Substitutions in an antibody Fv directed at a dioxygenase ferredoxin subunit

The target was the ferredoxin subunit of a bifunctional 3-phenylpropionate/cinnamic acid dioxygenase from Actinomycetes.

Target sequence: MIELCPLGDLVAGTVTRVAPPGLPAALALVRIGDRVFCIDDTCSHETASLSDGWLAGYQIECPLHESRFDLRTGAPDCPPARRPVRVYDVVVVNGMVCVEAEGTA

Starting Fv sequence: VH: QVQLQQSGSEMARPGASVKLPCKASGDTSLSPFIHWVKQRHGHGPEWIGNISLNNGVTNYAEKFKNKVTLTVDRSSRTVYMHLSRLTSEDSAVYYCTRRNPELNTTYWGQGTSLTVSS VL: DILMTQTPLSLPVSLGDQASISCRSSQNLADDLGINWLEWYLQRPGQSPKLLIYKASNRASGVPDRFSGSGSGTDFTLKISRVEAEDLGIYYCFQMLEYPRTFGGGTKLEIK

The predicted pose of the binder on its target:
Amino acid sequence: MIELCPLGDLVAGTVTRVAPPGLPAALALVRIGDRVFCIDDTCSHETASLSDGWLAGYQIECPLHESRFDLRTGAPDCPPARRPVRVYDVVVVNGMVCVEAEGTA
Amino acid sequence: QVQLQQSGSEMARPGASVKLPCKASGDTSLSPFIHWVKQRHGHGPEWIGNISLNNGVTNYAEKFKNKVTLTVDRSSRTVYMHLSRLTSEDSAVYYCTRRNPELNTTYWGQGTSLTVSS
Amino acid sequence: DILMTQTPLSLPVSLGDQASISCRSSQNLADDLGINWLEWYLQRPGQSPKLLIYKASNRASGVPDRFSGSGSGTDFTLKISRVEAEDLGIYYCFQMLEYPRTFGGGTKLEIK
């Protein structure tokens, strides 16, 4: 279990980047209502940061290309992205947003 | 309904430049990328490139990098395709398009017919 | 760039015939999830292209079921089971797997 940030740091409708110690790459966090979603921050097509992109429903649009990644599955909706990004299971413990050390893709 | 509004016809002389508008209307769930396609009379379509309505990022086909510049006016939601150093080979219909990812469809403008002649 | 090759260039038919159009890509059009990013368009005279088939085999909304797409990887086929007058025009295959997105050269479906 890795602590990422306080829940209160997540502004609804925005994508928040966190770079926890002990992980090789940053994560993108999104709060929608009472739910928190976490995926790898790096677009699977190129090294763009998804946190610089745009939230549309349950998807993040890559800032460089016309690919959106589903927050729930990590799957892209169209090319040029060809593969999913990793999705992490999120829990909130005592007001802290946490994930398991390994995600799913 | 999504509408992509283009001018109908444009005339230009060789060596000049032209600026073709594409105004996007419709709901924000659509892709923010506006794509451009060239079609010369009697030829198949060619993808030129795209630009994001959100941040102005562009992608170009290599063939068009030195001919085309795409710009966006975010306040009017209008994309402009700038064509430079015009020749008769630039005479074509130019379409703008926008994807609806939820419906797996692409909306096409009516096209702008550009005629380059002396 | 992914080259898209269509055959035939011209396909003369009688109304009611079956028609079959081939598209071959220079590279595999499947993504890592196995989705083939191949589309078919029909362009009638004086009109913009209209989407018929997306993801190789799915009919777009409002497209009659006499149109069917098949194939995977590098070889794709569009079939029309019974040609009607409204089906005449030029058919293009189109890949959107990578930039630059590319079209085939077209197949003109016309009356004998």
């Amino acid at each position: 279990m890795i602590e990422l940030c306080p829940l209160g740091d997540l502004v609804a409708g925005t994508v928040t980047r966190v770079a926890p110690p002990g992980l090789p790459a940053a994560l993108a966090l999104v709060r929608i209502g009472d739910r928190v979603f976490c995926i790898d921050d790096t677009c699977s097509h190129e090294t763009a940061s998804l946190s610089d992109g745009w939230l549309a429903g349950y998807q993040i649009e890559c800032p460089l290309h016309e690919s959106r990644f589903d927050l729930r599955t990590g799957a892209p909706d169209c090319p040029p992205a060809r593969r999913p990004v990793r999705v992490y299971d999120v829990v909130v413990v005592n007001g802290m947003v946490c994930v398991e050390a390994e995600g799913t893709a | 309904q999504v509408q992509l509004q283009q001018s109908g016809s444009e005339m230009a002389r060789p060596g000049a430049s032209v600026k073709l508008p594409c105004k996007a209307s419709g709901d924000t769930s659509l892709s923010p990328f506006i794509h451009w396609v060239k079609q010369r009379h009697g030829h198949g379509p060619e993808w030129i490139g795209n630009i994001s309505l959100n941040n102005g990022v562009t992608n170009y086909a290599e063939k068009f990098k030195n001919k085309v510049t795409l710009t966006v006016d975010r306040s009017s939601r209008t994309v402009y395709m700038h064509l430079s150093r015009l020749t008769s080979e630039d005479s074509a219909v130019y379409y703008c398009t926008r994807r609806n990812p939820e419906l797996n469809t692409t909306y096409w403008g009516q096209g702008t017919s550009l005629t380059v002649s002396s | 760039d992914i080259l898209m090759t269509q055959t035939p260039l011209s396909l003369p038919v009688s109304l009611g015939d079956q028609a079959s159009i081939s598209c071959r890509s220079s590279q595999n059009l499947a993504d890592d999830l196995g989705i083939n990013w191949l589309e078919w368009y029909l362009q009638r005279p004086g009109q913009s292209p209209k989407l018929l088939i997306y993801k190789a085999s799915n009919r777009a909304s409002g497209v009659p079921d006499r149109f069917s797409g098949s194939g995977s990887g590098t070889d794709f086929t569009l079939k029309i089971s019974r040609v009607e007058a409204e089906d005449l025009g030029i058919y293009y295959c189109f890949q959107m797997l990578e930039y630059p997105r590319t079209f085939g050269g077209g197949t003109k479906l016309e009356i004998k």

The site on the target comprised strand residues W54, A56, E61 and R68, together with loop residues H45, C62 to E66, D77 to P80, R82 and R83. Binder residues are prefixed H: (heavy chain) or L: (light chain), and target residues have no prefix. Numbering is sequential along each chain and follows no antibody scheme. All structures and binding effects were computed, and would need to be confirmed by experiment. Each variant was made from the best design so far, termed the working design, and compared with it.

(1) With H:P32->N, L:L97->W and L:E98->D, the Fv was predicted to bind more tightly than the starting design. In CDR-H1, proline had only rested against E61, whereas asparagine hydrogen-bonded to it through both side chain and backbone, the latter offering an NH that proline lacks. Neighbouring H:S31 switched from E66 to E61. In CDR-L3, tryptophan kept leucine's packing against R82 and added a backbone hydrogen bond, while aspartate formed a salt bridge to R82 that glutamate had not made. The individual contributions could not be separated, and all three substitutions entered the working design.

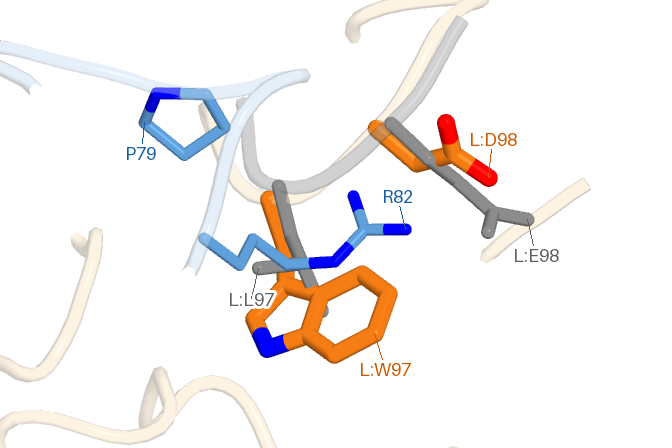
L:L97->W and L:E98->D beside target P79 and R82, with old side chains in gray, new ones in orange and target residues in blue. The close-ups each come from a single predicted structure, whose polar contacts are dashed; the discussion ignores those that don't recur across predictions.

(2) H:F33->Y, L:L33->F and L:W97->M produced much weaker predicted binding. The CDR-H1 tyrosine retained phenylalanine's contacts with E61, L64, H65 and E66 and added hydrogen bonds to the backbone from C62 to H65. The CDR-L1 phenylalanine reached beyond P84 to A75 and P76. However, the backbone hydrogen bonds to R82 from light-chain positions 97 and 32 disappeared. The added contacts brought no net benefit, perhaps because burying a hydroxyl or accommodating a larger side chain was costly. The working design was kept.

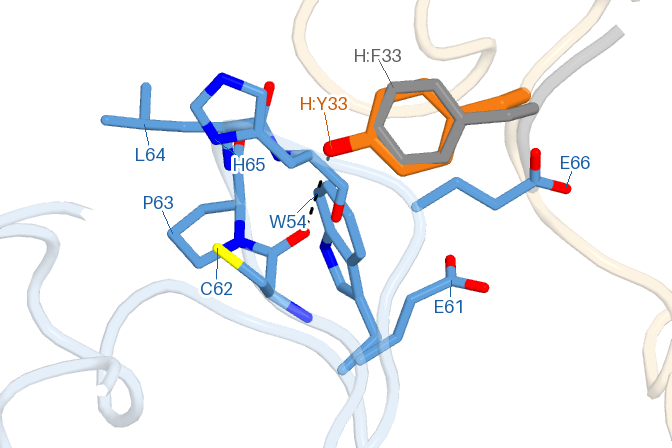
H:F33->Y with target W54 and E61 to E66.

(3) When given H:N55->L, L:D32->Y and L:R101->K, the Fv was expected to bind less strongly. Leucine in CDR-H2 touched P63 but gave up asparagine's hydrogen bond to that backbone and its contact with W54. Tyrosine in CDR-L1 lay against R82, R83 and P84, without aspartate's salt bridge to R83 or backbone bond to R82. Lysine in CDR-L3 preserved the salt bridge to E66 but not arginine's hydrogen bond to the P79 backbone. Packing apparently did not compensate for the lost polar interactions, and the variant was dropped.

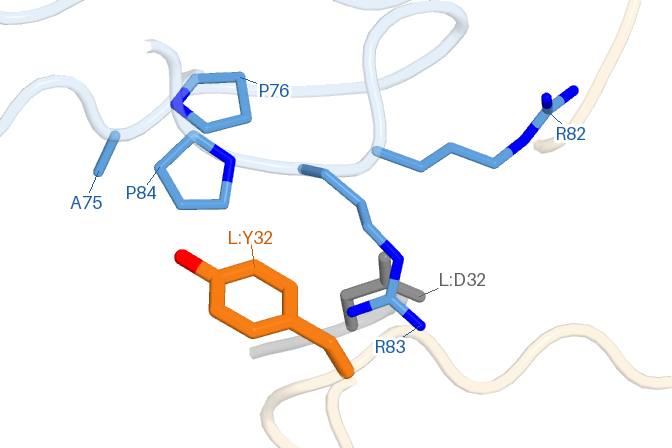
L:D32->Y with target R82, R83 and P84.

(4) H:N100->R moved predicted binding in neither direction appreciably. Neither asparagine nor arginine at this CDR-H3 position made lasting contact with the target, so the added charge seemingly had no partner there. Elsewhere, H:T28 gained a backbone hydrogen bond to R68 and L:Y99 lost its hydrogen bond to E66. Asparagine was retained.

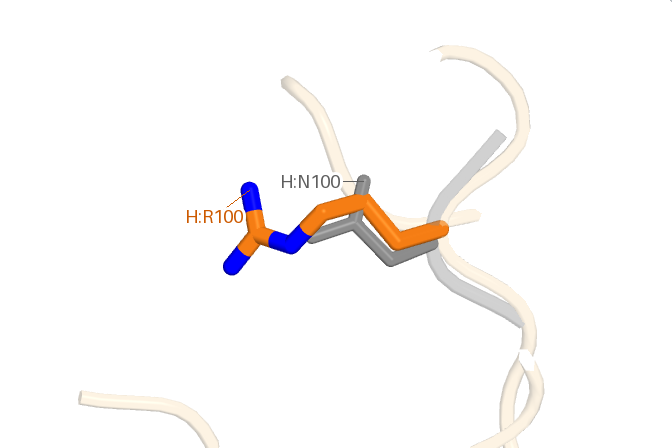
H:N100->R, with no target residue near enough to be drawn.

(5) The computed outcome of H:T28->D and L:L33->Q was essentially no change in binding. Aspartate in CDR-H1, like threonine, only grazed A56 and R68, forming no salt bridge. Glutamine loosened the contact that leucine had made with P84, and R82 lost both its backbone bond to L:D32 and its salt bridge to L:D98. These interactions therefore appeared to be expendable. Neither substitution was adopted.

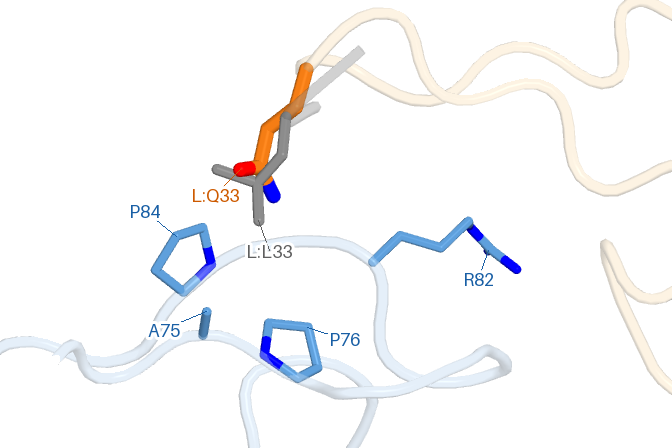
L:L33->Q with target A75, P76, R82 and P84.

(6) Given H:N32->H, H:V57->F and L:R101->P, binding was expected to diminish. Histidine maintained asparagine's hydrogen bonding to E61 and also touched W54, while phenylalanine in CDR-H2 lay against L64 as valine had. Proline, however, abolished arginine's links to E66 and the P79 backbone, and nearby L:M96 and L:Y99 lost interactions with C78 and E66, respectively. Removing the countercharge for E66 was the likeliest cause, although it was not tested alone. The working design stood.

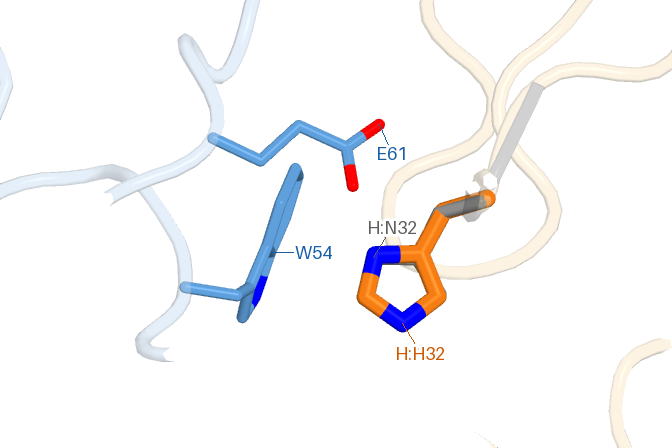
H:N32->H with target W54 and E61.

(7) With H:S29->M, H:N32->L and H:F33->L, the Fv was predicted to bind far more loosely. The original CDR-H1 residues had supplied a backbone hydrogen bond to R68, hydrogen bonds to E61 and an aromatic ring against E61 and L64 to E66. The variant could not be placed reliably on the target, so its contacts were unknown. Leucine offers neither an amide side chain nor a flat ring, which may have contributed. The variant was discarded.

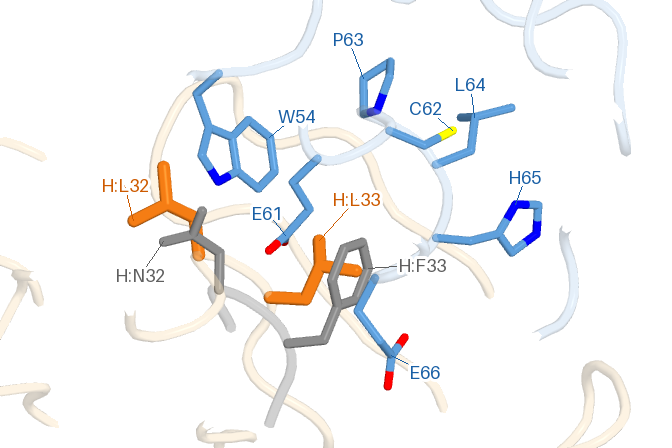
H:F33->L and H:N32->L with target W54 and E61 to E66.

(8) H:L30->Y left predicted binding about the same. Both residues hydrogen-bonded to R68 through the CDR-H1 backbone, and H:T28 gained a similar bond. Because the interaction used the main chain, an exchange between these bulky side chains plausibly mattered little. Leucine stayed in the working design.

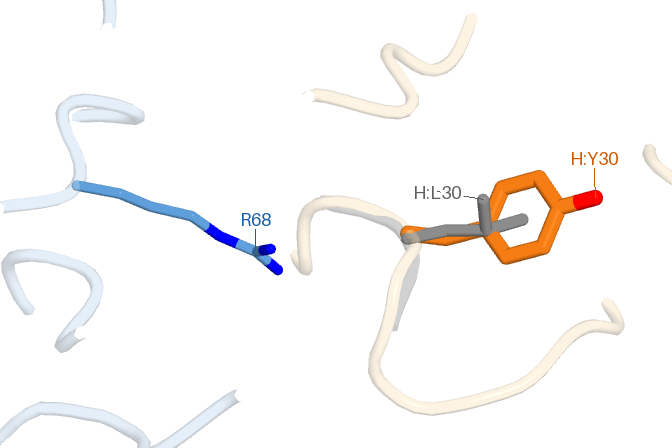
H:L30->Y with target R68.

(9) When given H:N54->I, L:L33->Y and L:W97->L, the Fv was expected to bind much less strongly. Isoleucine in CDR-H2 touched W54 as asparagine had. Tyrosine extended from P84 to A75 and P76, and leucine lay against P79 and R82 without tryptophan's backbone hydrogen bond. L:Y99 also lost its bond to E66. These contacts did not readily explain so large a loss. As in variant 2, an aromatic residue had replaced L:L33, but again alongside other substitutions. None was carried forward.

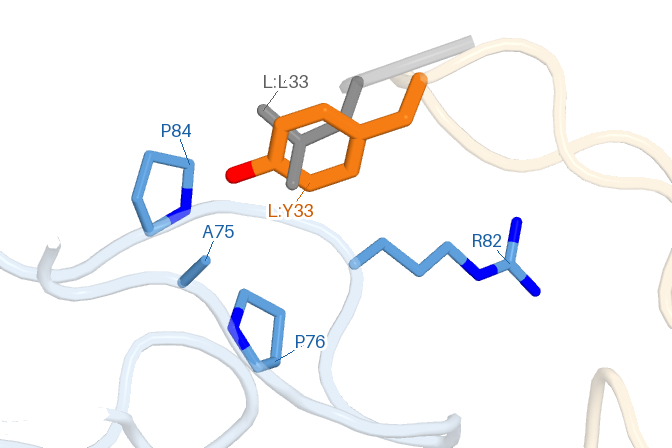
L:L33->Y with target A75, P76, R82 and P84.

(10) H:L30->F, L:A60->Q and L:W97->L together pushed modelled binding neither up nor down. Phenylalanine preserved the backbone bond to R68, and the CDR-L2 position remained out of steady contact. Leucine again touched P79 and R82 while forfeiting the backbone bond to R82. Unless the other changes compensated, L:W97 was dispensable, which shifted suspicion for variant 9 towards H:N54->I or L:L33->Y. The working design was unchanged.

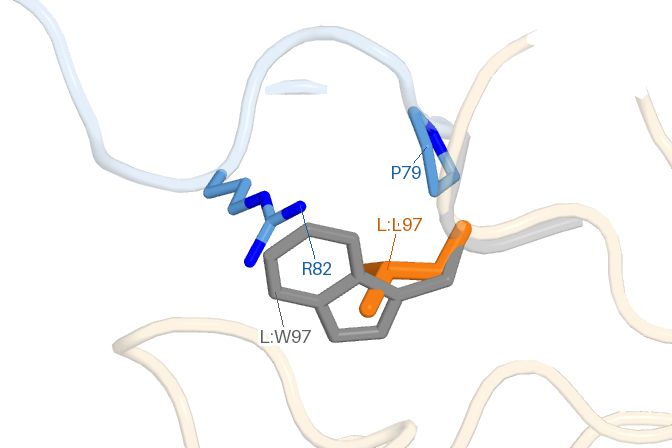
L:W97->L with target P79 and R82.

(11) The computed outcome of H:P101->D was a loss of binding strength. Proline in CDR-H3 had rested against R68, whereas aspartate lay against D77, bringing negative charges close together. H:R99 also lost its contact with C78. Charge repulsion was a plausible cause, possibly compounded by greater loop flexibility without proline. Proline was retained.

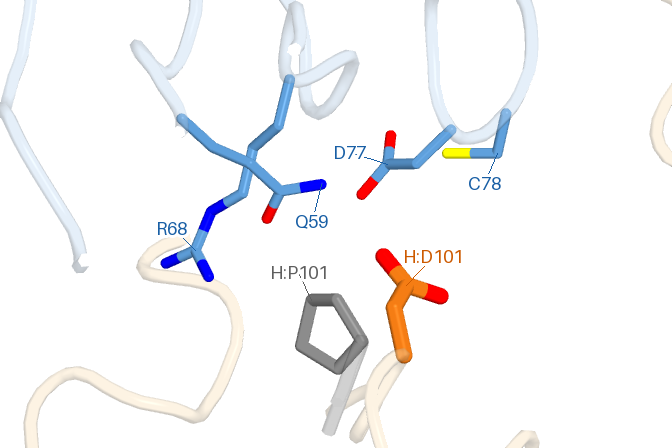
H:P101->D with target R68, D77 and C78.

(12) Given H:N55->A, L:D31->P and L:R101->Y, binding was expected to diminish sharply. The replaced residues had contacted W54 and the P63 backbone (H:N55), R82 (L:D31), and E66 and the P79 backbone (L:R101). No dependable arrangement of the new complex emerged, so the loss could not be traced to particular contacts. It was consistent with variants 3 and 6, which had also removed L:R101, and in the former case H:N55. The variant was set aside.

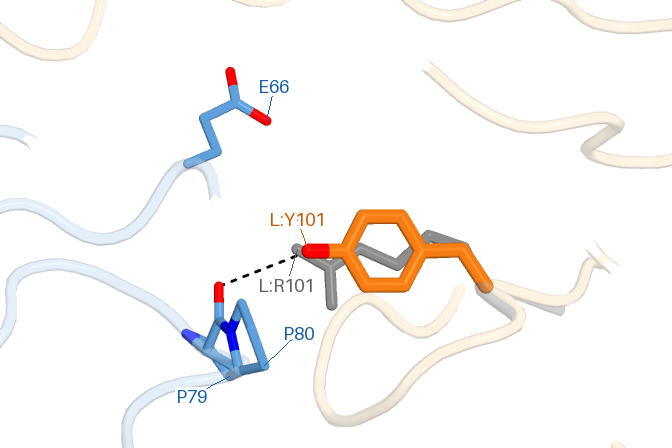
L:R101->Y with target E66, P79 and P80.

(13) With H:N104->L, the Fv was predicted to bind more tightly. Neither residue at this CDR-H3 position made persistent contact with the target, and the only change elsewhere was loss of the backbone bond between L:D32 and R82. The contacts thus did not explain the gain, although leucine might have favored a useful loop conformation. The substitution joined the working design.

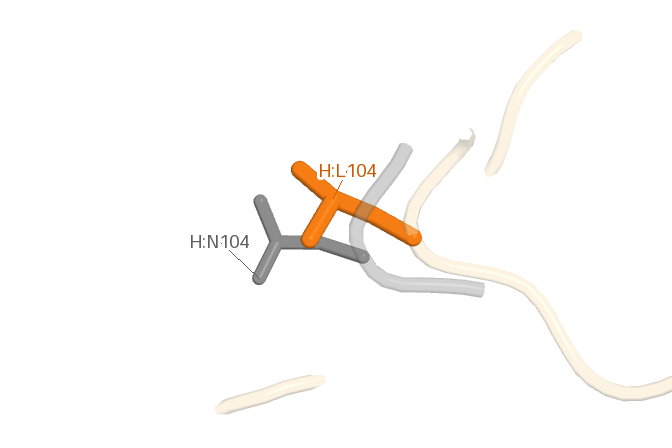
H:N104->L, with no target residue near enough to be drawn.

(14) H:L30->V, H:S52->E and H:N59->S produced much weaker predicted binding. Valine kept the backbone bond to R68. In CDR-H2, H:S52 had only brushed W54; glutamate hydrogen-bonded to it but placed a negative charge near E61, which lost its bond to the H:N32 side chain. Serine at position 59, shorter than asparagine, no longer reached the L64 backbone. Both repulsion and the missing hydrogen bonds may have contributed, and the variant was not kept.

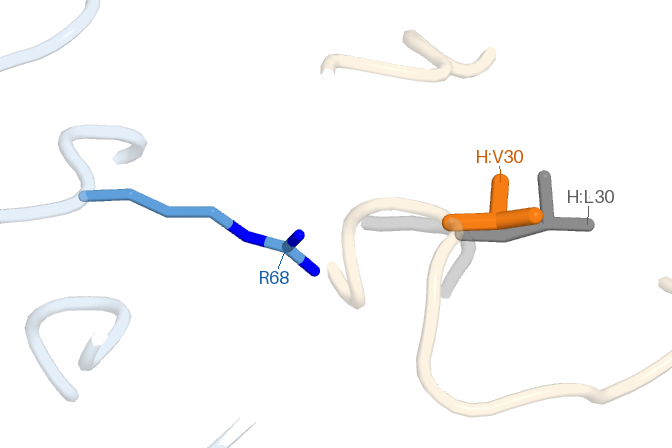
H:L30->V with target R68.

(15) When given H:L30->S, H:S31->I and H:N32->Q, the Fv was expected to bind far less strongly. Positions 29 and 30 of CDR-H1 lost their backbone bonds to R68, and isoleucine lacked the hydroxyl that H:S31 had offered E61. Glutamine, despite sharing asparagine's amide, made only glancing contacts in place of the E61 hydrogen bonds and W54 packing. This suggested that the fit of the loop depended on side-chain length as well as polarity. The working design was retained.

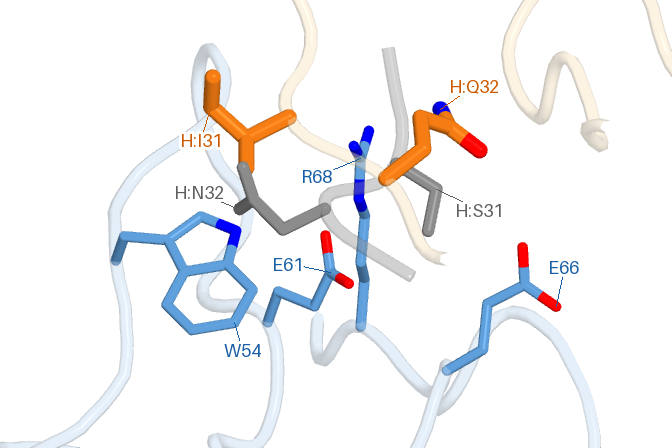
H:N32->Q and H:S31->I with target W54, E61, E66 and R68.

(16) H:T106->Y and L:A60->Q pushed predicted binding upward. Threonine in CDR-H3 had made no stable target contact, whereas the longer tyrosine lay against E66 and hydrogen-bonded to it, a phenolic hydroxyl being a good donor to a carboxylate. L:W37 lost its contact with D77. Light-chain position 60 engaged the target neither before nor after, and its glutamine had accompanied no gain in variant 10, so tyrosine was the more probable contributor, though never tested alone. Both substitutions were carried forward.

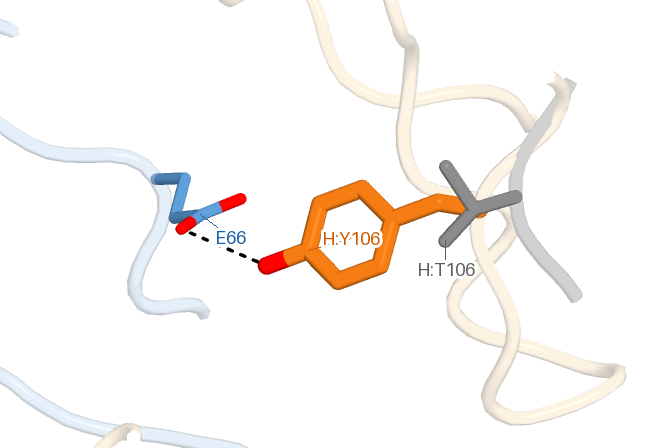
H:T106->Y with target E66.

(17) The computed outcome of H:P101->T and L:D98->L was a large loss of binding strength. Threonine kept proline's packing against R68 and added a hydrogen bond, while a backbone bond to R68 shifted from H:S29 to H:T28. L:D98 had by then only skirted H45, P80 and R82, and leucine merely grazed R82. The contacts did not account for the decline. Loss of proline's rigidity would also fit variant 11, but removing a negative charge near R82 could have mattered too. Neither substitution was kept.

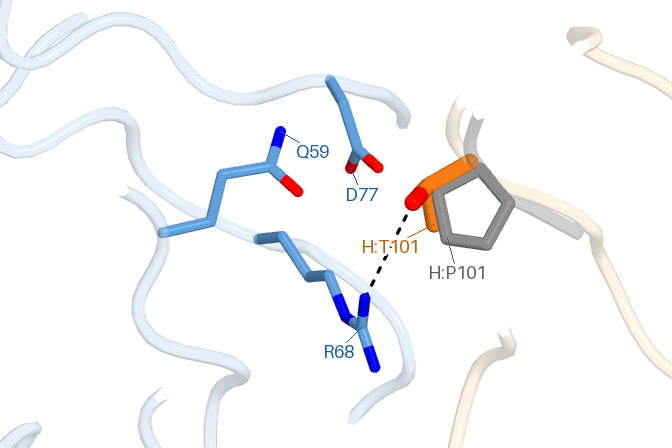
H:P101->T with target Q59, R68 and D77.

The best design overall was variant 16, which differed from the start by H:P32->N, H:N104->L, H:T106->Y, L:A60->Q, L:L97->W and L:E98->D. It was predicted to bind far better than the starting Fv, and its interface was modelled with confidence.

Final Fv sequence: VH: QVQLQQSGSEMARPGASVKLPCKASGDTSLSNFIHWVKQRHGHGPEWIGNISLNNGVTNYAEKFKNKVTLTVDRSSRTVYMHLSRLTSEDSAVYYCTRRNPELLTYYWGQGTSLTVSS VL: DILMTQTPLSLPVSLGDQASISCRSSQNLADDLGINWLEWYLQRPGQSPKLLIYKASNRQSGVPDRFSGSGSGTDFTLKISRVEAEDLGIYYCFQMWDYPRTFGGGTKLEIK

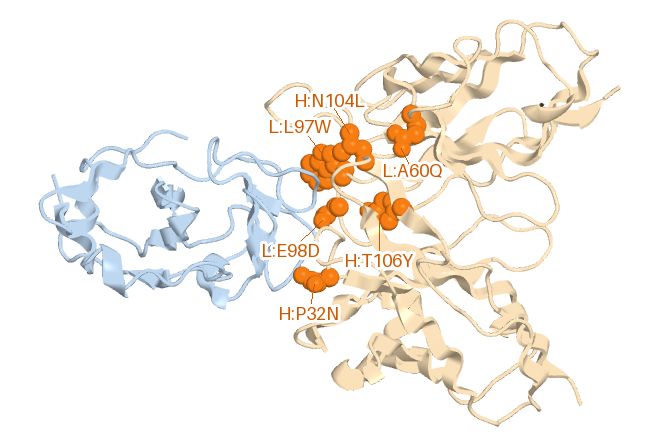
The final complex, with the target in pale blue, the binder in pale orange and side chains that differ from the start as orange spheres.

Taken together, the predictions favored hydrogen-bond donors and positive charge facing the target's acidic residues: short polar H:S31 and H:N32 at E61; H:H35, H:Y106 and L:R101 at E66; and H:R99 at D77. Along P63 to H65, they favored phenylalanine at H:33 for packing and asparagines at H:55 and H:59 for bonding to the backbone. R68 was held by the CDR-H1 main chain and H:P101, while L:W37, L:M96 and L:Y99 covered C78 to P80 with large, mainly nonpolar side chains. Leucine was preferred to asparagine at H:104 despite making no steady contact. H:30 tolerated aromatic residues, and L:97 appeared to accept tryptophan or leucine against R82.

The predictions disfavored acidic side chains close to E61 or D77, replacement of H:P101 or L:R101, loss of the short polar residues of CDR-H1 and CDR-H2, and possibly aromatic residues at L:33. Most of these preferences were inferred from combined substitutions, so their assignment to single positions remained tentative. Overall, the predictions favored keeping the polar network around E61 and E66 intact over simply adding contacts.